# Mutations of an antibody Fv against a Sphingomonas Rha family transcriptional regulator

An arginine stood out on the target, a Rha family transcriptional regulator from Sphingomonas, placing a long, positively charged side chain beside leucines and threonines in a largely helical site. All structures and binding effects described here were computed, and none was measured.

Target sequence: MHNPAEALIDALGGTTAVSRLTDAPLSTVHSWRKNGIPRSRLSHLRLAVKVAKVDVDFDRLAVGVTPEAARAA

Starting Fv: VH: EVQLVQSGAEVKKPGESLRISCKGSGYTFTNYYITWVRQMPGKGLEWMGRINPSDSETNYSPSFQGHVTISADKSISTAYLQWSSLKASDTAMYYCARSSKLALDRFHYWGQGTLVTVSS VL: DIQMTQSPSSLSASVGDRVTITCRASQSVYSDLNWYQQKPGKAPKLLIYAAKRLQSGVPSRFSGSGSGTDFTLTISSLQPEDFATYYCQQLVLNYPVTFGQGTKVEIK

A model of the two together, with the target as the first chain:
């Protein structure tokens, strides 16, 4: 079963990588795998990925990762 | 095609200096970290340290801090591992590996290895 | 430093066997855990990243599970090309990277 938030986190390099990008604690980032990624954090990640020149299709991977999108699914 | 090509095998005596190299091609060298990994004969993998080639910032394992120097010349897409005075215990295979600046230590691409033999 | 302990250190198995290798971290590494395969004279090959994600080009008989401190690499049906040494690796923020000591999988 695919979890969109978990898939995005893993594509970006895992819990440590996303923690570094967002300055969020490791435990908080890890909880997003279940709870979804807050929209403000997702916006921060999008910018950080662009600045870091990471070779990922962020817009595609980010579909459905917020708590609101996860509930609607 | 991403490639990391390492310099050839070395046979040295204790006390000698040595610099081995890892040349990256097929990608923008300064966008990725280069990490050095030691494997002593018949033993496991040991993370030595990494370098950001864009600014030469390095991070060392505590076990290797002060024993080796990691450097890079971004103008020729090459990272280096260097000893000022080799010991017999430095006999090992040395690998370089590339990682993204996000997945700092996820090593999909590796060099072929450089065997360093230090014996009197 | 985070110590990574693999079990067993070696095992003998036959083609077709289900093989399970475990890796225990001395403290939580969350999901920041990779698995590598290494054959003699060759560089390690990345199999699994983020504890359970299969690297592109790696056969689906390989799988990873776990989070926190206890992790498992499973080969569902061992093939001749799978006889190798396997390493886990943690890469948790603010800790030096460490590998497990390795698990050698040999022909029975």

Numbering was sequential along each chain and followed no antibody scheme. The arginine, target R20, met CDR-H3 and CDR-L3. Each variant was made from, and compared with, the best design up to that point, termed the parent sequence.

## Variant 1

Heavy-chain L104→R and light-chain A50→S and N94→D were combined. L104 had packed against target R20 and A50 against target D10, while N94 had made no stable contact. For this variant, predicted binding improved, and it became the parent sequence.

S50 added a hydrogen bond to target D10, as suits a small hydroxyl beside a carboxylate. R104 still lay against target R20 despite their like charges, and D94 remained out of contact. The new bond may have helped, but its effect was not isolated.

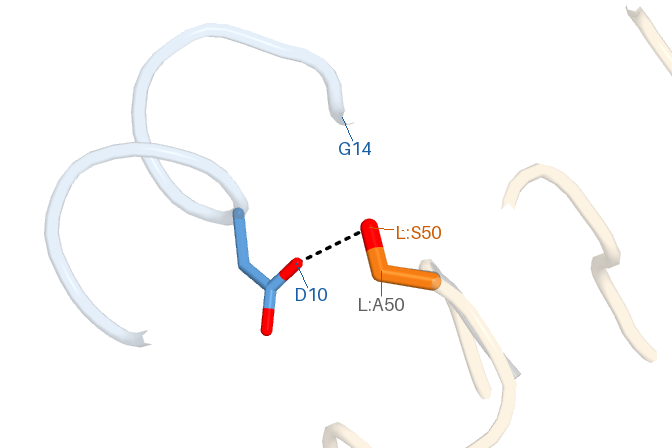
Light-chain A50→S near target D10 and G14, with the old side chain gray, the new one orange and target residues blue. In every panel, a dashed line is a polar contact in that particular model; the text counts only contacts that most of the models share.

## Variant 2

The light chain received S31→W, D32→A and L93→Y. S31 had grazed target T15, H30 and R33. D32 had hydrogen-bonded to the backbone of target T15 and T16 and to the T16 side chain. L93 had packed on target T16 and L26, its backbone bonding to T16. The predicted binding was much weaker than that of the parent sequence.

No reliable pose emerged. Alanine cannot accept the side-chain hydrogen bonds that aspartate did, a possible cause, although either added ring could also have interfered.

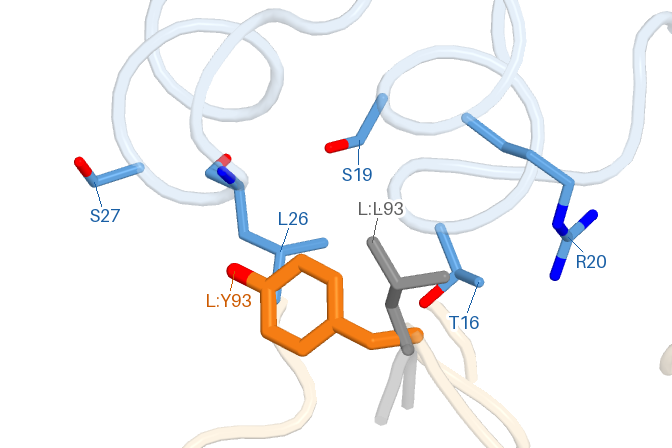
Light-chain L93→Y, overlaid on the parent pose, with target T16, R20 and L26.

## Variant 3

Heavy-chain L102→F accompanied light-chain Y49→R and V92→S. L102 had sat against hydrophobic target L12, L21 and V54, framework Y49 had rested on target D10, and V92 had brushed target T16 and L26. With these in place, the Fv was predicted to bind less well, and the parent sequence was kept.

F102 retained the hydrophobic contacts and made a backbone hydrogen bond to target R20. R49 bonded to the target D10 backbone, S92 only grazed target T16, and light-chain R53 lost its packing on target A7. These modest shifts did not clearly explain the decline.

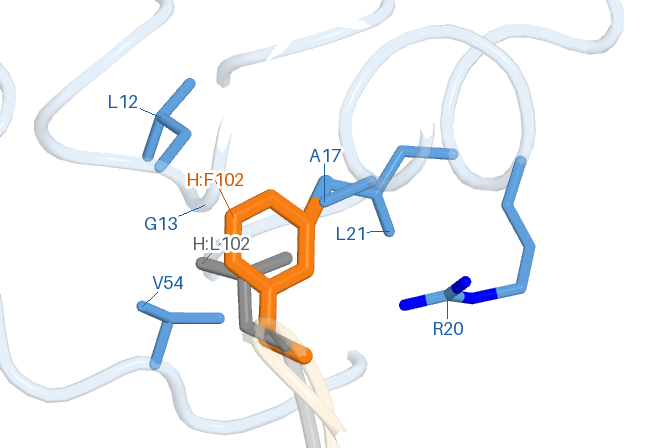
Heavy-chain L102→F among target L12, R20, L21 and V54.

## Variant 4

This variant carried light-chain Y30→N and S31→R. Y30 had lain across target T15, L26, S27 and H30, with S31 marginally touching target T15, H30 and R33. Computed binding was sharply diminished.

The complex could not be modelled with confidence. Asparagine lacks the broad face of tyrosine, and arginine may have been repelled by target R33; either could account for the loss.

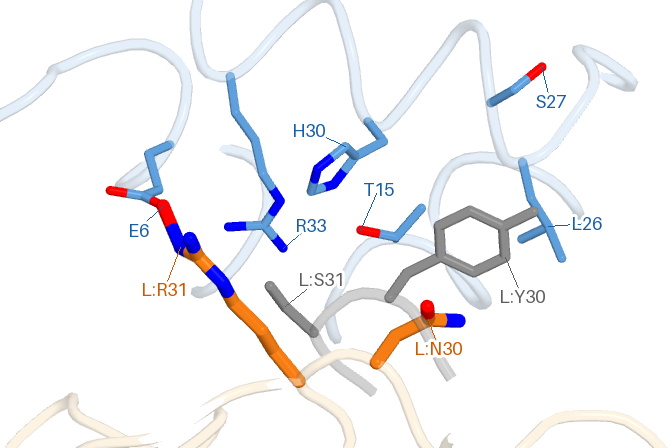
Light-chain Y30→N and S31→R near target T15, L26, H30 and R33.

## Variant 5

Light-chain D32→N altered the hydrogen-bond partner of target T15 and T16, and L93→I altered a residue packed on target T16 and L26. Predicted binding after these mutations was greatly reduced.

No dependable pose was found, although both mutations preserved size. Backbone NH groups near the start of a helix favor a negative acceptor, so neutral asparagine may have been a poor substitute. The different branching of isoleucine could also have mattered.

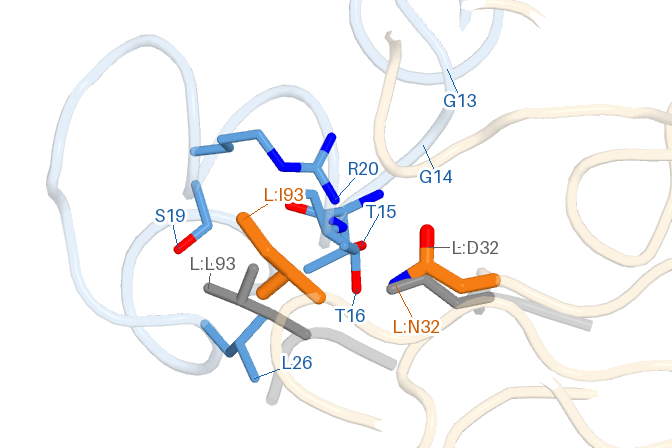
Light-chain L93→I and D32→N, overlaid on the parent pose, with target T15, T16 and L26.

## Variant 6

Heavy-chain R104→A and R106→T were examined with light-chain Y30→Q. R104 had leaned on target R20, R106 had bonded to the target D10 backbone, and Y30 had covered target T15, L26, S27 and H30. Modelled binding was strongly diminished by the combination.

The placement of the Fv became uncertain. Each mutation trimmed a contacting side chain, so lost reach and packing were plausible causes.

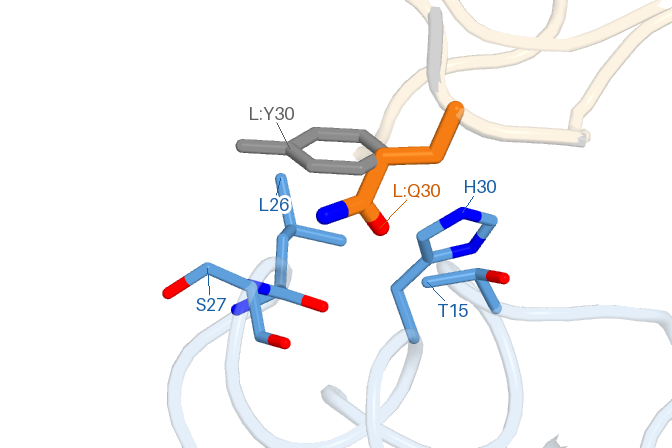
Light-chain Y30→Q, overlaid on the parent pose, with target T15, L26, S27 and H30.

## Variant 7

Heavy-chain A103→Y was paired with light-chain V92→S. A103 had just reached target L12 and G13, and V92 had just reached target T16 and L26. For this variant, predicted binding deteriorated severely.

No convincing pose resulted. Because S92 had allowed one in variant 3, suspicion fell on the tyrosine, which may have been too large beside the target backbone.

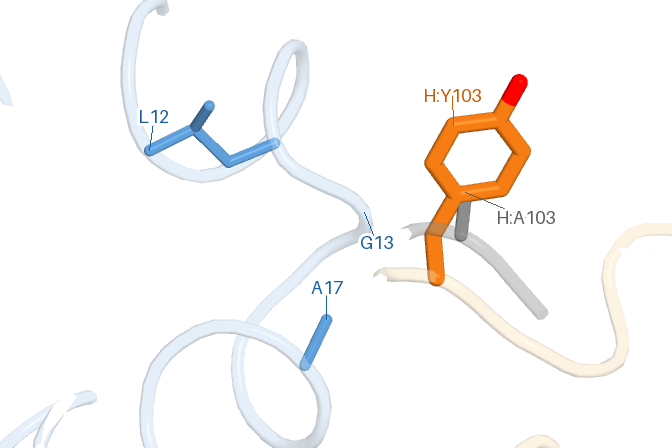
Heavy-chain A103→Y beside target L12, G13 and A17.

## Variant 8

Heavy-chain K101→T was combined with light-chain L93→Y. K101 had lacked a stable contact, whereas L93 had packed on target T16 and L26 and bonded to T16 through its backbone. The predicted binding was much stronger, and this variant became the parent sequence.

T101 grazed target R20. Y93 packed on target L26 but gave up the T16 contacts, and light-chain D32 also stopped packing on T16. Heavy-chain L102 gained packing on target A17 and a backbone hydrogen bond to R20, while heavy-chain R106 settled against target G13. Removing a positive charge near target R20 may have let CDR-H3 seat more closely, although the tyrosine could equally have contributed. Its presence here suggested that S31→W or D32→A had undermined variant 2.

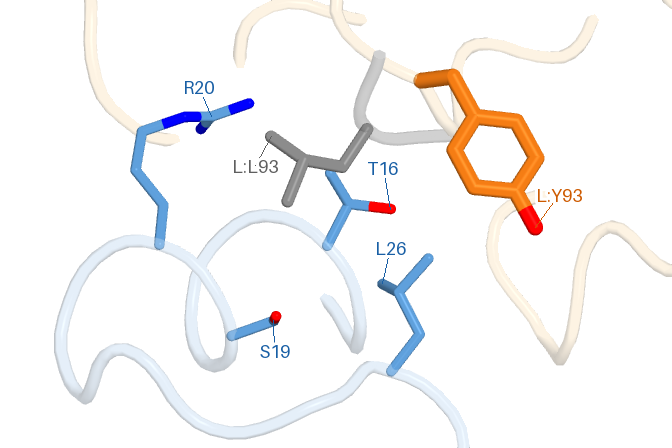
Light-chain L93→Y near target T16, R20 and L26.

## Variant 9

The mutations were heavy-chain L102→S and light-chain S31→T. L102 had packed on target L12, A17, L21 and V54, and S31 had skimmed target T15, H30 and R33. With both in place, the Fv was expected to bind far worse, and the parent sequence stood.

S102 bonded to the target L12 backbone and kept the R20 bond, but packed only on V54. T31 bonded to target R33. Among other shifts, heavy-chain T101 bonded to the target A52 backbone and light-chain V92 lost its backbone bond to target T16. The new polar contacts apparently could not replace the hydrophobic burial of leucine.

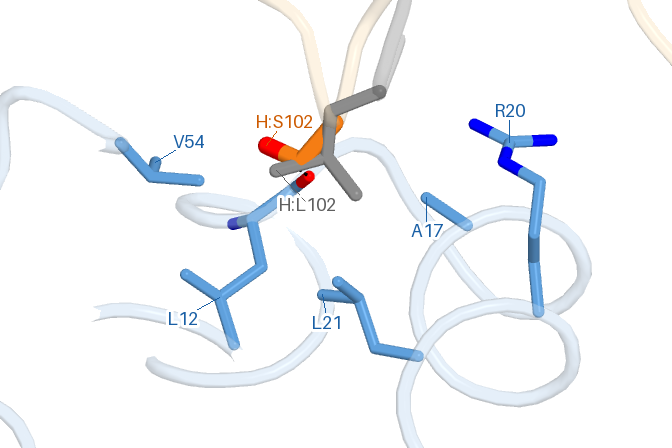
Heavy-chain L102→S among target L12, A17, L21 and V54.

## Variant 10

Heavy-chain R104→H joined light-chain Y30→H and S31→D. R104 had adjoined target R20, Y30 had spanned target T15, L26, S27 and H30, and S31 had lain loosely near target R33. Computed binding was markedly diminished.

No trustworthy pose remained to show whether D31 paired with target R33. The smaller, more polar histidine may have failed to reproduce the packing of Y30, but that mutation was not tested alone.

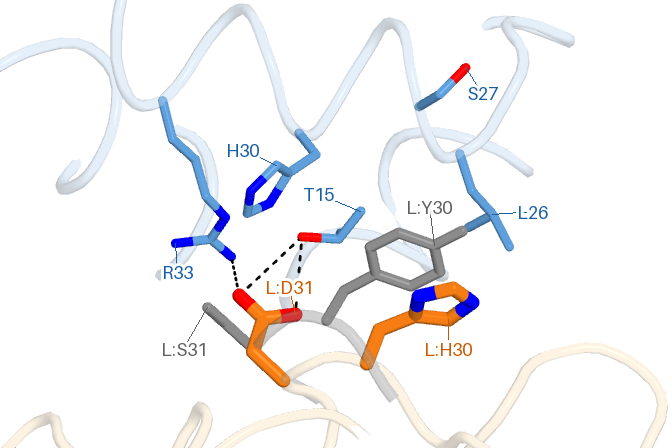
Light-chain Y30→H and S31→D near target T15, L26, H30 and R33.

## Variant 11

Heavy-chain L102→R replaced the leucine on target L12, A17, L21 and V54, while light-chain S31→R replaced the serine bordering target H30 and R33. Predicted binding after these mutations fell steeply.

The pose was unresolved. R102 would have brought charge into a hydrophobic patch, and both new arginines may have been repelled, by target R20 and R33 respectively.

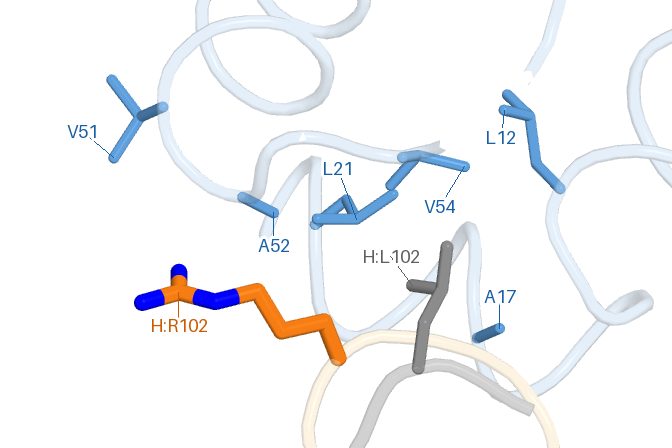
Heavy-chain L102→R, overlaid on the parent pose, with target L12, A17, L21 and V54.

## Variant 12

Light-chain D32→G, R53→K and L91→Q were examined together. D32 had bonded to target T15 and T16, R53 had formed a salt bridge with target D10, and L91 had brushed target T16. Modelled binding was greatly weakened by them.

No reliable arrangement was obtained. Lysine preserved the charge of R53, whereas glycine removed the D32 carboxylate entirely. The latter seemed the likelier cause, in keeping with variants 2 and 5.

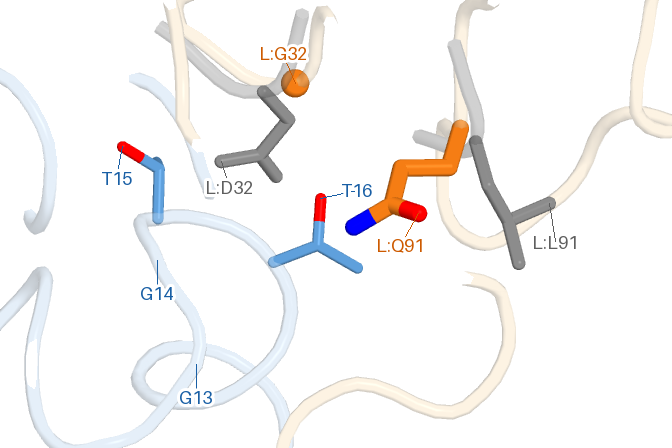
Light-chain D32→G and L91→Q, overlaid on the parent pose, with target G14, T15 and T16.

## Variant 13

The heavy chain received T101→E and L102→W. T101 had grazed target R20, and L102 had occupied the patch formed by target L12, A17, L21 and V54. For this variant, predicted binding declined, so the parent sequence was retained.

E101 formed no salt bridge and still only grazed target R20. W102 kept the backbone bond to R20 but packed on target V54 and D55, leaving L12, A17 and L21. The indole was perhaps too bulky to sit where leucine had.

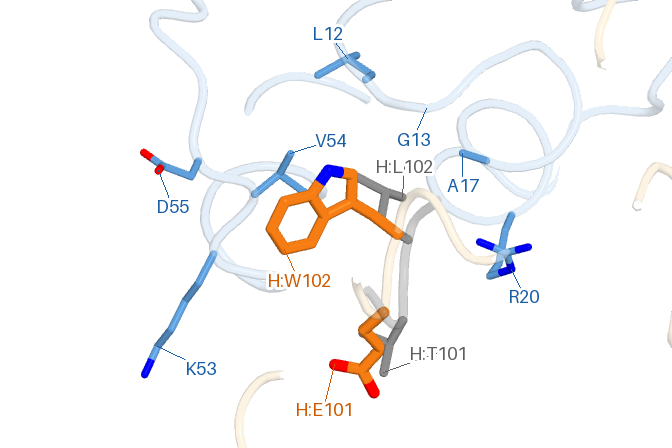
Heavy-chain L102→W and T101→E near target L12, R20, V54 and D55.

## Variant 14

Heavy-chain A103→R was paired with the light-chain reversion Y93→L. A103 had lightly touched target G13, and Y93 had packed on target L26. The predicted binding was far weaker than that of the parent sequence.

No pose could be assigned confidently. L93 had supported one in earlier parent sequences, which pointed to crowding at position 103, as in variant 7. The reversion may also have forfeited some of the gain of variant 8.

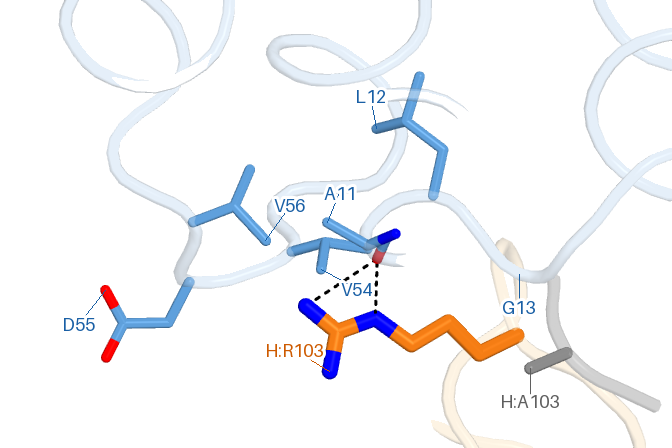
Heavy-chain A103→R near target L12, G13, V54 and D55.

## Variant 15

Heavy-chain L102→Q, D105→T and R106→N were combined. L102 had covered the target's hydrophobic patch, D105 had skirted target G13, and R106 had bonded to the backbone of target D10 and G13. With these in place, the Fv was predicted to bind much worse.

The pose was again indeterminate. Glutamine probably suited the patch poorly, and asparagine may have been too short to reach the backbone carbonyls.

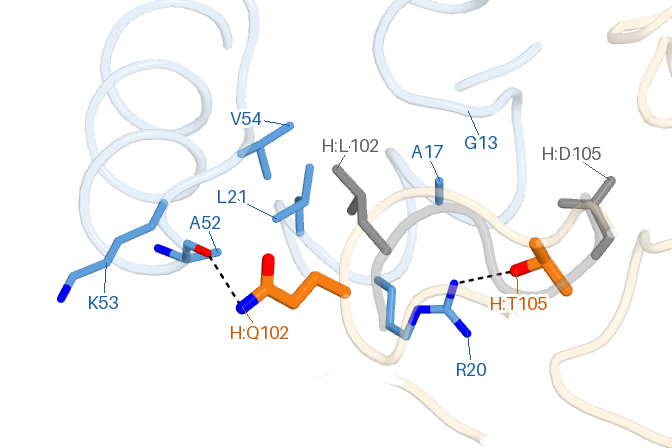
Heavy-chain L102→Q and D105→T near target G13, A17, L21 and V54.

## Final design and requirements of the site

Variant 8 was the best design overall, carrying heavy-chain K101→T and L104→R and light-chain A50→S, L93→Y and N94→D. It was predicted to bind far better than the starting Fv, with moderate confidence in the modelled interface.

Final Fv: VH: EVQLVQSGAEVKKPGESLRISCKGSGYTFTNYYITWVRQMPGKGLEWMGRINPSDSETNYSPSFQGHVTISADKSISTAYLQWSSLKASDTAMYYCARSSTLARDRFHYWGQGTLVTVSS VL: DIQMTQSPSSLSASVGDRVTITCRASQSVYSDLNWYQQKPGKAPKLLIYSAKRLQSGVPSRFSGSGSGTDFTLTISSLQPEDFATYYCQQLVYDYPVTFGQGTKVEIK

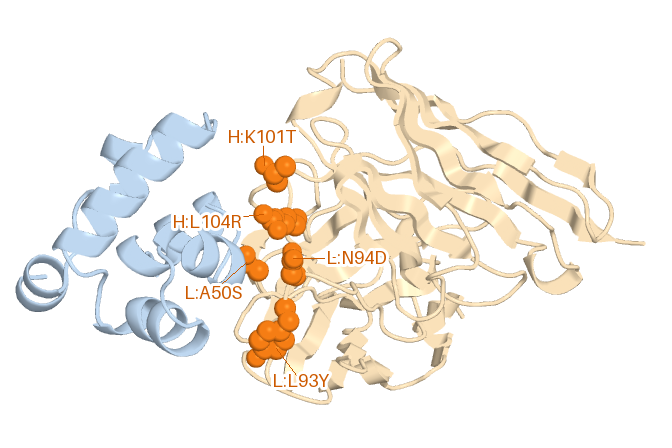
The final complex, with the target pale blue, the Fv pale orange and side chains that differ from the start as orange spheres.

Because every variant combined mutations, individual preferences remained inferences. In the heavy chain, the predictions favored a medium-sized hydrophobic residue, leucine, at 102 against target L12, A17, L21 and V54. They also favored a small residue at 103 and arginine at 106 to reach the target D10 and G13 backbone. Threonine at 101 and arginine at 104 accompanied gains near target R20.

In the light chain, they favored tyrosines at 30 and 93 against target L26, and aspartate at 32 to accept hydrogen bonds from target T15 and T16. S50 and R53 complemented target D10, and K52, never varied, paired with target E6. The predictions disfavored polar, charged or aromatic replacements for heavy-chain L102, bulk at heavy-chain 103, and replacement of light-chain Y30, S31 or D32.